Target, a response regulator receiver protein from Caenispirillum: MPSAAPSFPGLRVLLAEDNWSIALTMSTMLEDWGCTVVSVAADCASAEDLAATADADCAVLDIELLDGLCYSAAERAAARGMAVIFTSGYDTPPDLPPALRDTPWLVKPVAPAHLQRALQSLLETRNA

Starting nanobody, numbered sequentially rather than by an antibody scheme: EVQLVESGGGLVRAGGSLRLSCAASLRRLDLRNAPVGWFRQDPGKEREFVAAIRWSDGDTSYPDSVKGRFTISKDNARNAVYLQMNNLKPEDTAVYYCAVLARPPETGTVKHYWGQGTQVTVSS

Here is the predicted structure of the unmutated complex.
């Protein structure tokens, strides 16, 4: 079946990822699914600024960025109504704030199907 | 409008070499932190990452499948990126695409810009 892949037409995504080659490949996956990557942050300071200012529907955030653990960007994004997904090289969230305990957590390397499922689940929750 | 143009593809025997080139209009993009790279694709399959370079500092990244055989480089004066492919194998056969993830000056939105692709065929 051609064009049977899940579609997120026009979904605006804030991406935080300090590995620039992963940022390129994840942005490629997101665009293949119909998303628009509105910005890419490589450190917590930038991710926090963009979480406060970007016009995005969701945020895909690597928890480990160049300047540390980036939970405050997630809290800011969520406070503005963005759906948040974490990515991480670890399968156990270090020092996870209670406010973020239900945030989806994807262990790197992120399988495309896992990211698709997480995005779909978050959109279904927001639209309900 | 950003135009990426690939060249240098062709037919080569296993063990051979090719050099791909990709050119972009840099005056239209903010490349300070932009990754520029190469992806490859067989029909009906997802695109596969091949190599990337960060324009600002020349840092490079490769998957294990090409590491040690492929080298990406840039030329600031020509606004070009190159992919030197050595010791080619039949499994390297694909259409190779140049890509950049950057912000055009008018929109402020980060975008992927893709070339039209160049065919690389490695015969055994």
């Amino acid at each position: 079946m051609p064009s049977a892949a899940p579609s997120f037409p026009g979904l605006r995504v804030l991406l935080a990822e300090d590995n620039w080659s992963i940022a390129l490949t994840m942005s490629t996956m997101l665009e293949d699914w119909g998303c628009t990557v509105v910005s890419v942050a490589a450190d917590c300071a930038s991710a926090e600024d963009l979480a406060a200012t970007a016009d995005a529907d969701c945020a895909v955030l690597d928890i480990e960025l160049l300047d540390g653990l980036c939970y405050s960007a997630a809290e800011r994004a969520a406070a503005r109504g963005m759906a948040v997904i974490f990515t991480s090289g670890y399968d156990t969230p270090p020092d996870l704030p209670p406010a973020l305990r239900d945030t989806p957590w994807l262990v790197k390397p992120v399988a495309p199907a896992h990211l698709q499922r997480a995005l779909q689940s978050l959109l279904e929750t927001r639209n309900a | 409008e950003v135009q990426l143009v690939e060249s240098g593809g062709g037919l080569v025997r296993a063990g051979g070499s090719l050099r791909l080139s990709c050119a972009a209009s840099l005056r239209r993009l903010d490349l300070r932190n932009a990754p520029v790279g190469w992806f490859r694709q067989d029909p009906g399959k997802e695109r596969e990452f091949v190599a990337a370079i960060r324009w600002s500092d020349g840092d490079t990244s490769y998957p294990d499948s090409v590491k040690g055989r492929f080298t990406i480089s840039k030329d600031n004066a020509r606004n070009a990126v190159y992919l030197q492919m050595n010791n080619l194998k039949p499994e390297d056969t694909a259409v190779y695409y140049c890509a950049v993830l950057a912000r055009p000056p008018e929109t402020g939105t980060v975008k992927h810009y893709w070339g039209q692709g160049t065919q690389v065929t490695v015969s055994s």

The site is a helical stretch of the target from Trp20 to Trp33, beside a loop from Val37 to Val40. Binder Pro35 in CDR1 and Ala52, Arg54, Asp59 and Ser61 in CDR2 surround target Trp20. The binder's framework residues Phe39, Phe49 and Trp114 cover target Leu24, Thr25 and Thr28, while its CDR3 meets the helix through Leu101 and His112. Every structure and outcome here is computed, and none is a laboratory measurement.

## Variant 1

I53F + H112R replaces binder Ile53, which grazes target Trp20, and binder His112, which hydrogen-bonds to target Thr28 and Glu31. Set against the starting design, its predicted binding is inferior. No reliable pose emerges, so contacts cannot explain the loss.

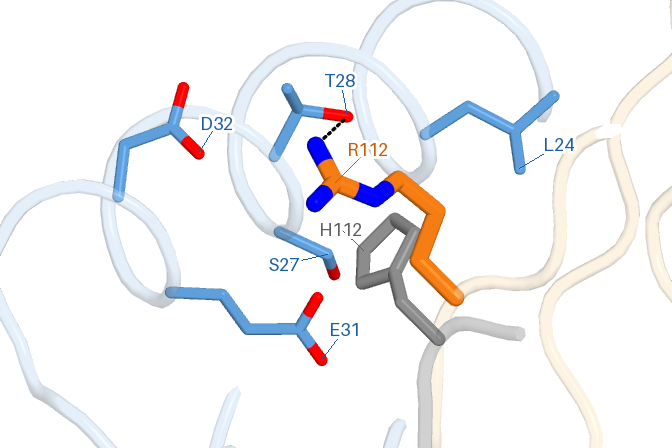
H112R near target Leu24, Ser27, Thr28 and Glu31, with the old side chain gray, the new one orange and the target blue. Each close-up shows one of several predicted models, with close polar atoms joined by dashes; the text follows the consensus of the predictions, so the two can differ.

## Variant 2

T109Q + V110I changes two CDR3 residues that only brush the target loop around Val38. Predicted binding moves upward, making this the running best. Binder Ile110 now rests on target Val40 and binder Arg47 on target Thr28, while binder Gln109 remains peripheral. Isoleucine's extra carbon may supply the reach for a hydrophobic contact.

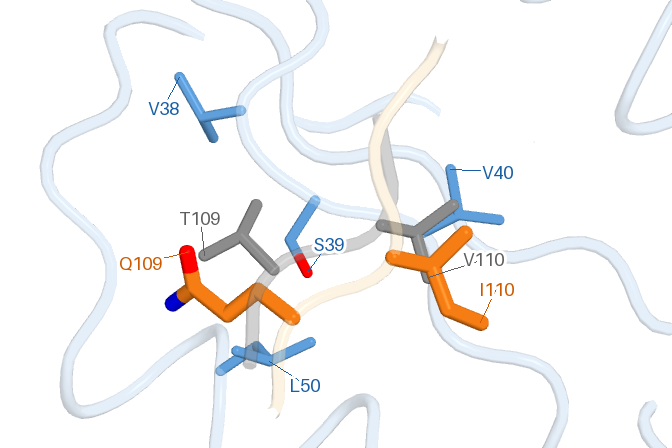
T109Q + V110I near target Val38, Ser39, Val40 and Leu50, with the old binder laid onto the new pose.

## Variant 3

P105T + H112L replaces binder Pro105, which has no lasting contact, and binder His112, which lies against target Ser27, Thr28 and Glu31. The modelled grip tightens, and both swaps are kept. Binder Leu112 covers the same residues without histidine's hydrogen bond to target Thr28, suggesting that nonpolar packing suffices there. Binder Gln109 gains a hydrogen bond to target Ser39, while binder Arg47 leaves target Thr28.

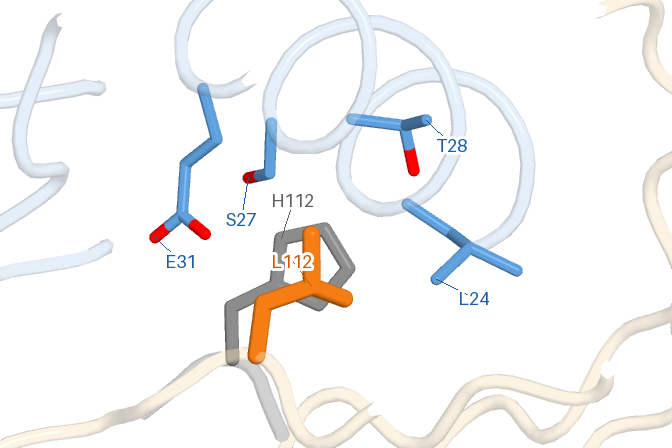
H112L beside target Leu24, Ser27, Thr28 and Glu31.

## Variant 4

P35A + D59E + P104L alters binder Pro35 and Asp59, both on target Trp20, and binder Pro104, outside the interface. Predicted binding is about level with the running best, which stands. Binder Ala35 keeps proline's contacts, but Glu59 lacks aspartate's hydrogen bond. A new backbone bond between binder Ile110 and target Val40 may offset this and the contacts lost by binder Ser61 and Gln109.

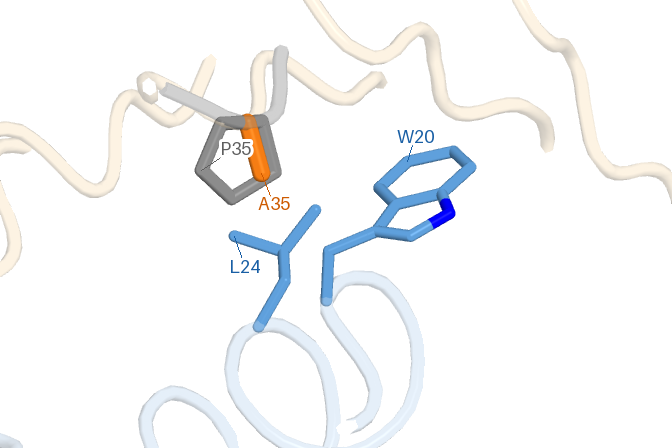
P35A beside target Trp20 and Leu24.

## Variant 5

D59E + P104L + T107S + K111L changes binder Asp59, hydrogen-bonded to target Trp20, and three CDR3 residues without stable contacts. The predicted direction of binding is upward, and all four swaps carry forward. Binder Glu59 keeps the bond, and binder Leu111 skims target Val37 and Val38. Binder Gln109 shifts its hydrogen bond to the target's Val38 backbone, binder Ser61 bonds to target Ser21, and binder Glu46 meets target Asp32. Leucine may suit the valines better than charged lysine does, though its effect is not isolated.

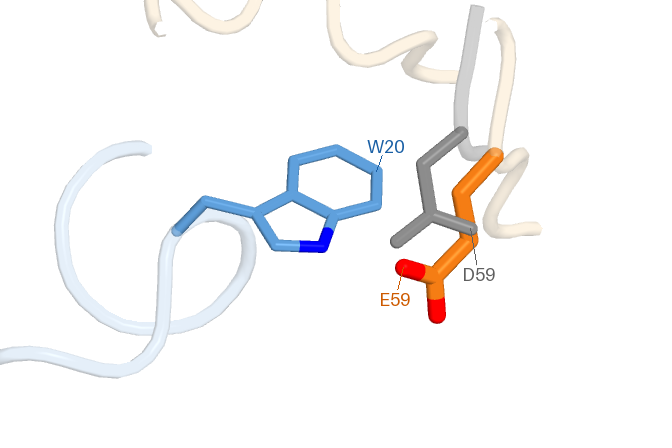
D59E beside target Trp20.

## Variant 6

E59D + E106D + Q109V + L111K reverses two swaps, at target Trp20 and near the loop, shortens the binder's unengaged Glu106, and removes the amide bonded to target Val38. The predicted grip loosens, and the variant is dropped. Binder Val109 touches target Ser39, but its side chain cannot hydrogen-bond, and binder Ser61 loses its bond to target Ser21. These losses, or the returning lysine, may be responsible.

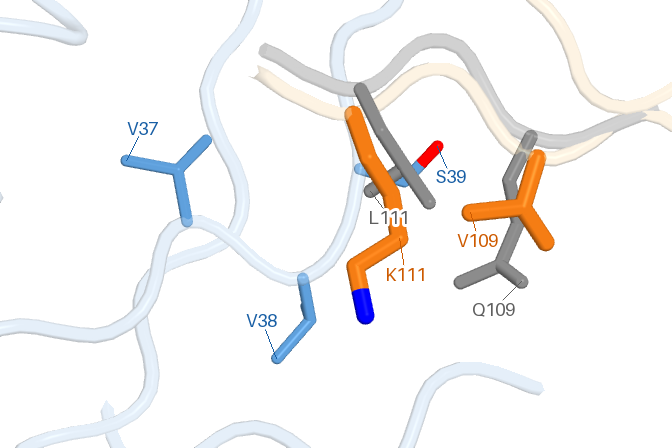
Q109V + L111K beside target Val37, Val38 and Ser39.

## Variant 7

P35K + I53V + Q109P + L111I changes two binder residues near target Trp20 and two near target Val38. Against the running best, still variant 5, computed binding is far inferior. No dependable pose results. Lysine may sit poorly on a hydrophobic patch, and proline cannot reproduce glutamine's side-chain hydrogen bond.

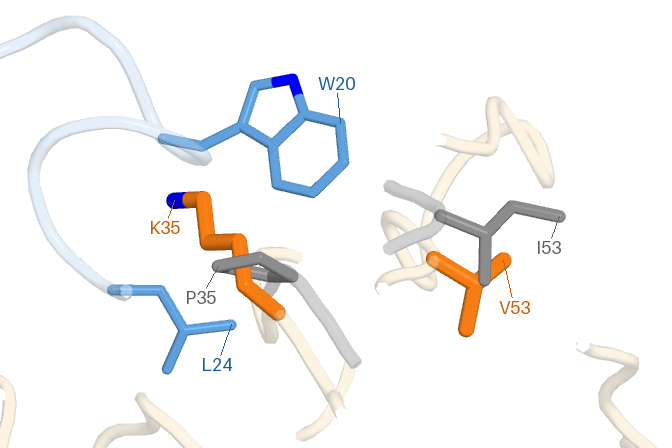
P35K + I53V near target Trp20 and Leu24.

## Variant 8

G37S + I53K replaces binder Gly37 and Ile53, in faint contact with target Leu24 and Trp20, respectively. Predicted binding moves sharply downward. The binder cannot be placed with confidence, but added bulk or charge could disturb its own fold.

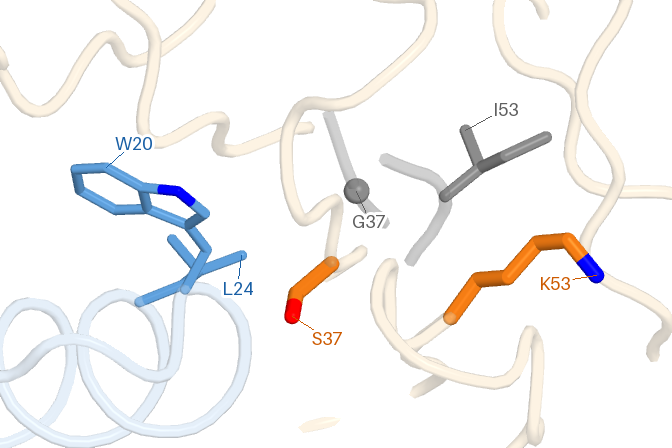
G37S + I53K near target Trp20 and Leu24.

## Variant 9

R28P + G108P puts prolines into CDR1 and CDR3, at positions with no persistent target contact. The modelled grip loosens greatly. There is no trustworthy pose to explain why, although proline may restrict a loop to an unsuitable shape.

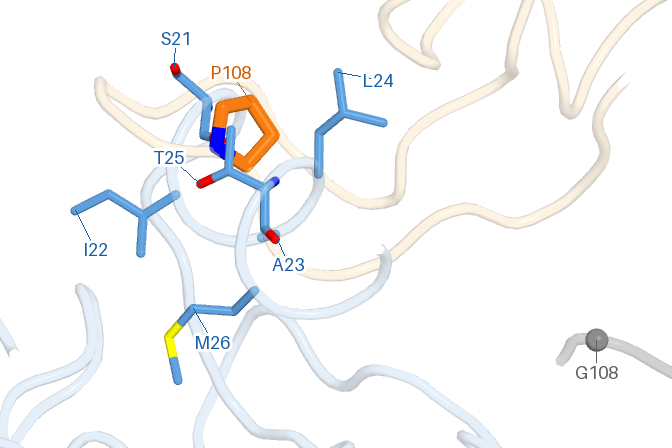
G108P laid onto the earlier design's pose, with target Ser21 through Met26.

## Variant 10

R54F + L111H replaces binder Arg54, which lies on target Trp20, and binder Leu111, at the edge of target Val37 and Val38. Its predicted binding proves far inferior to the running best. Binder Phe54 still meets the tryptophan, but His111 has no regular partner, and the binder's Glu46, Ser61 and Gln109 all lose interactions. Such scattered losses suggest a shift in how the binder sits.

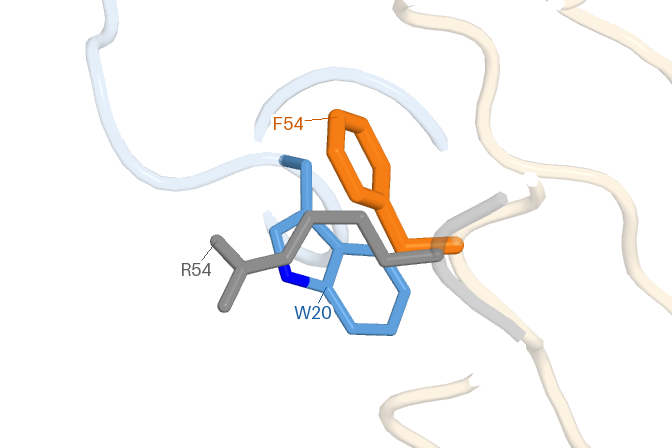
R54F beside target Trp20.

## Variant 11

I53V + L112Y trims binder Ile53, near target Trp20, and enlarges binder Leu112, on target Ser27, Thr28 and Glu31. The computed direction of binding is steeply downward. Binder Tyr112 reaches target Leu24 and hydrogen-bonds to target Thr28, but binder Ser61 and Ile110 lose bonds to target Ser21 and Ser39. The ring may displace the binder, though the valine could also contribute.

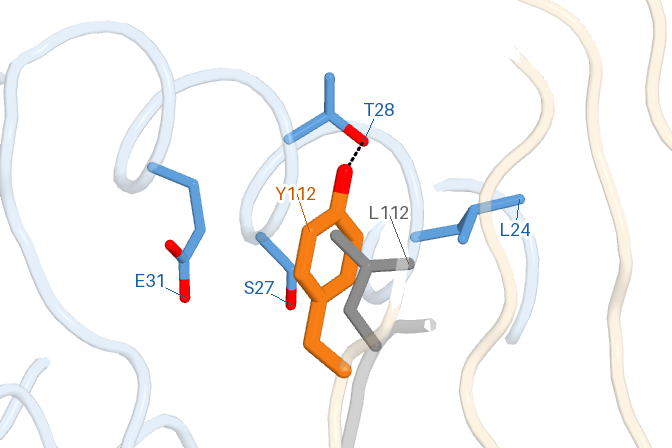
L112Y beside target Leu24, Ser27, Thr28 and Glu31.

## Variant 12

R54W + L112F places aromatic rings where the binder contacts target Trp20 and the helix around Thr28. The predicted grip becomes much looser. The pose is uncertain, but crowding would fit the other aromatic swaps at these positions.

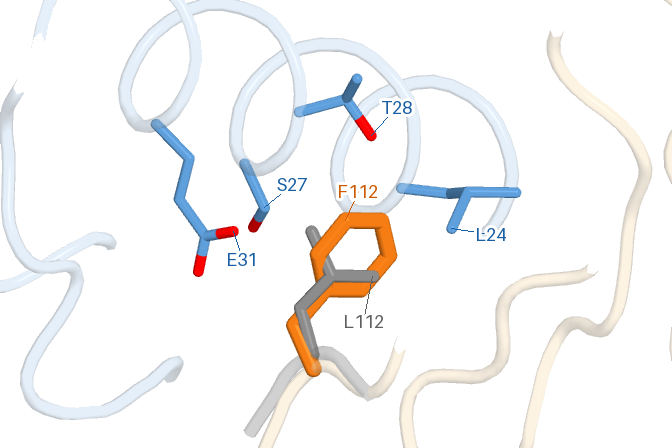
L112F laid onto the earlier design's pose, with target Leu24, Ser27, Thr28 and Glu31.

## Variant 13

R54L + S61I + Q109L replaces binder Arg54, on target Trp20, and the side chains hydrogen-bonded to target Ser21 and Val38. Compared with the running best, expected binding is far inferior. No clear pose forms, plausibly because the nonpolar replacements cannot make those bonds.

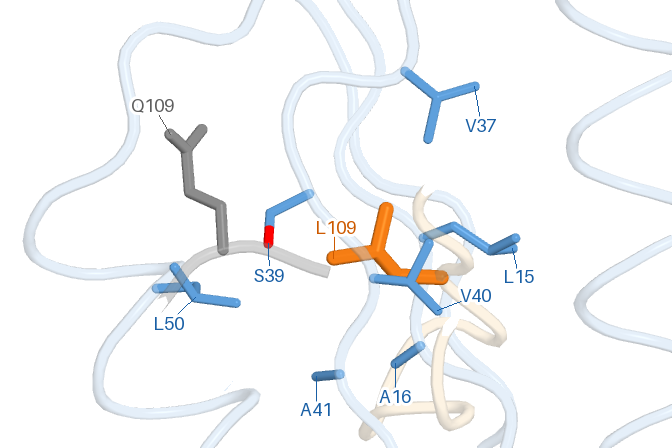
Q109L laid onto the earlier design's pose, with target Val37, Ser39, Val40 and Leu50.

## Variant 14

P35E + L101R + I110V + L111F changes two binder residues touching target Leu24 and two along the target loop. Predicted binding falls steeply. Without a settled pose the cause is unclear, but burying charges against leucine is probably costly, and valine may reach target Val40 less well.

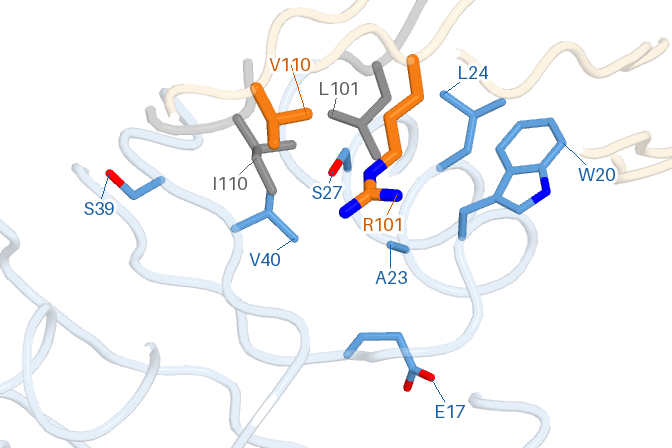
L101R + I110V near target Trp20, Ala23, Leu24, Ser39 and Val40.

## Variant 15

P35I + E59K + T60L + I110W alters three binder residues around target Trp20, plus binder Ile110, which holds target Ser39 and Val40 through backbone hydrogen bonds. The modelled grip slackens greatly, leaving variant 5 the running best. The new contacts cannot be resolved, though the charge reversal and tryptophan's bulk are possible causes.

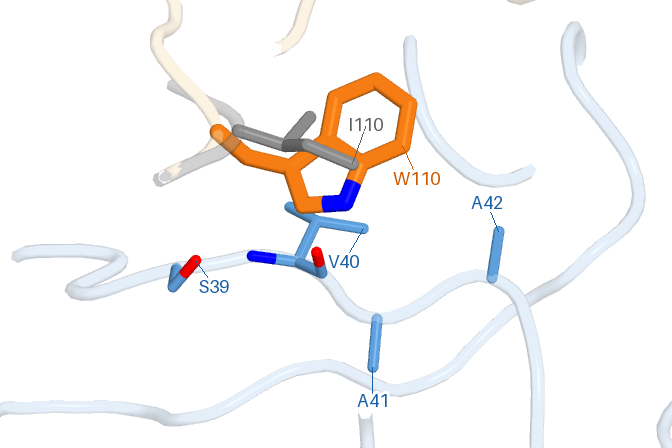
I110W laid onto the earlier design's pose, with target Ser39 through Ala42.

## Variant 16

P35A + E106G + G108P replaces binder Pro35, on target Trp20 and Leu24, and two CDR3 residues without regular contacts. Set against the running best, its predicted binding is superior, and the swaps are kept. Binder Ala35 retains only target Trp20, binder Pro108 brushes target Ser39 and Leu50, and binder Arg47 gains a salt bridge to target Glu31. Since P35A also appears in the neutral variant 4, a reshaped CDR3 may explain the gain. Tolerance of G108P here points to R28P as the likelier problem in variant 9.

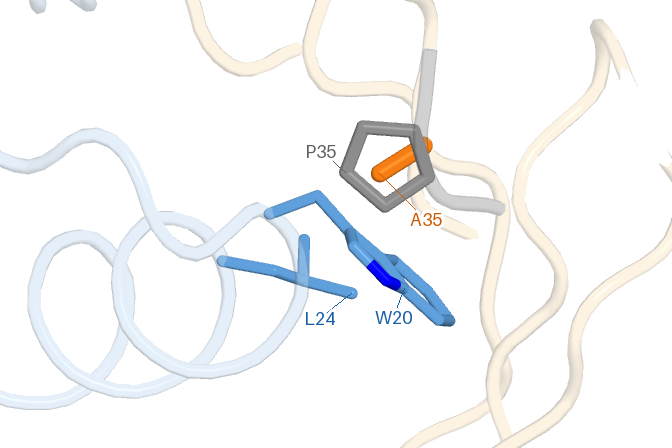
P35A beside target Trp20 and Leu24.

## Final design

Variant 16 is the best overall, with predicted binding far better than at the start. It carries P35A + D59E + P104L + P105T + E106G + T107S + G108P + T109Q + V110I + K111L + H112L.

Final sequence: EVQLVESGGGLVRAGGSLRLSCAASLRRLDLRNAAVGWFRQDPGKEREFVAAIRWSDGETSYPDSVKGRFTISKDNARNAVYLQMNNLKPEDTAVYYCAVLARLTGSPQILLYWGQGTQVTVSS

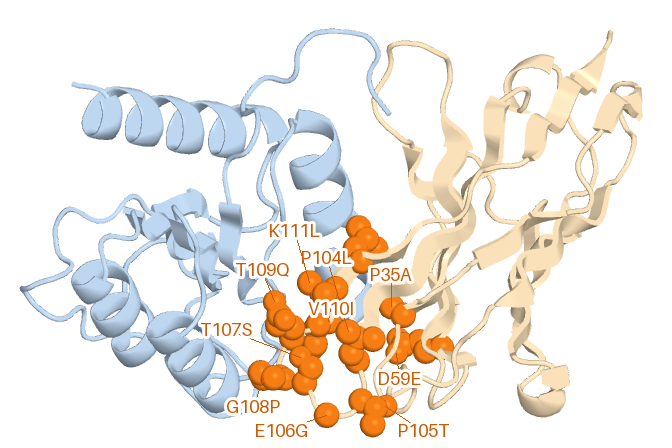
The final complex, with the target pale blue, the binder pale orange and side chains that differ from the start as orange spheres.

## What the target wants

Around target Trp20, the predictions favor a binder with compact alanine or proline at 35, arginine at 54, an acidic hydrogen-bond acceptor at 59 and serine at 61. Along the helix, they favor hydrophobic cover from binder Phe39, Phe49, Leu101, Leu112 and Trp114, with binder Arg47 pairing with target Glu31 and Asp32. At the loop, they favor binder Gln109 bonding to the target's Val38 backbone, and binder Ile110 engaging target Val40 through both backbone and side chain.

What to avoid is less certain, because every variant combines swaps. The predictions disfavor designs with charge at binder 35 or 101, aromatic bulk at 54, 110 or 112, nonpolar residues at 61 or 109, or any of the tested replacements for Ile53.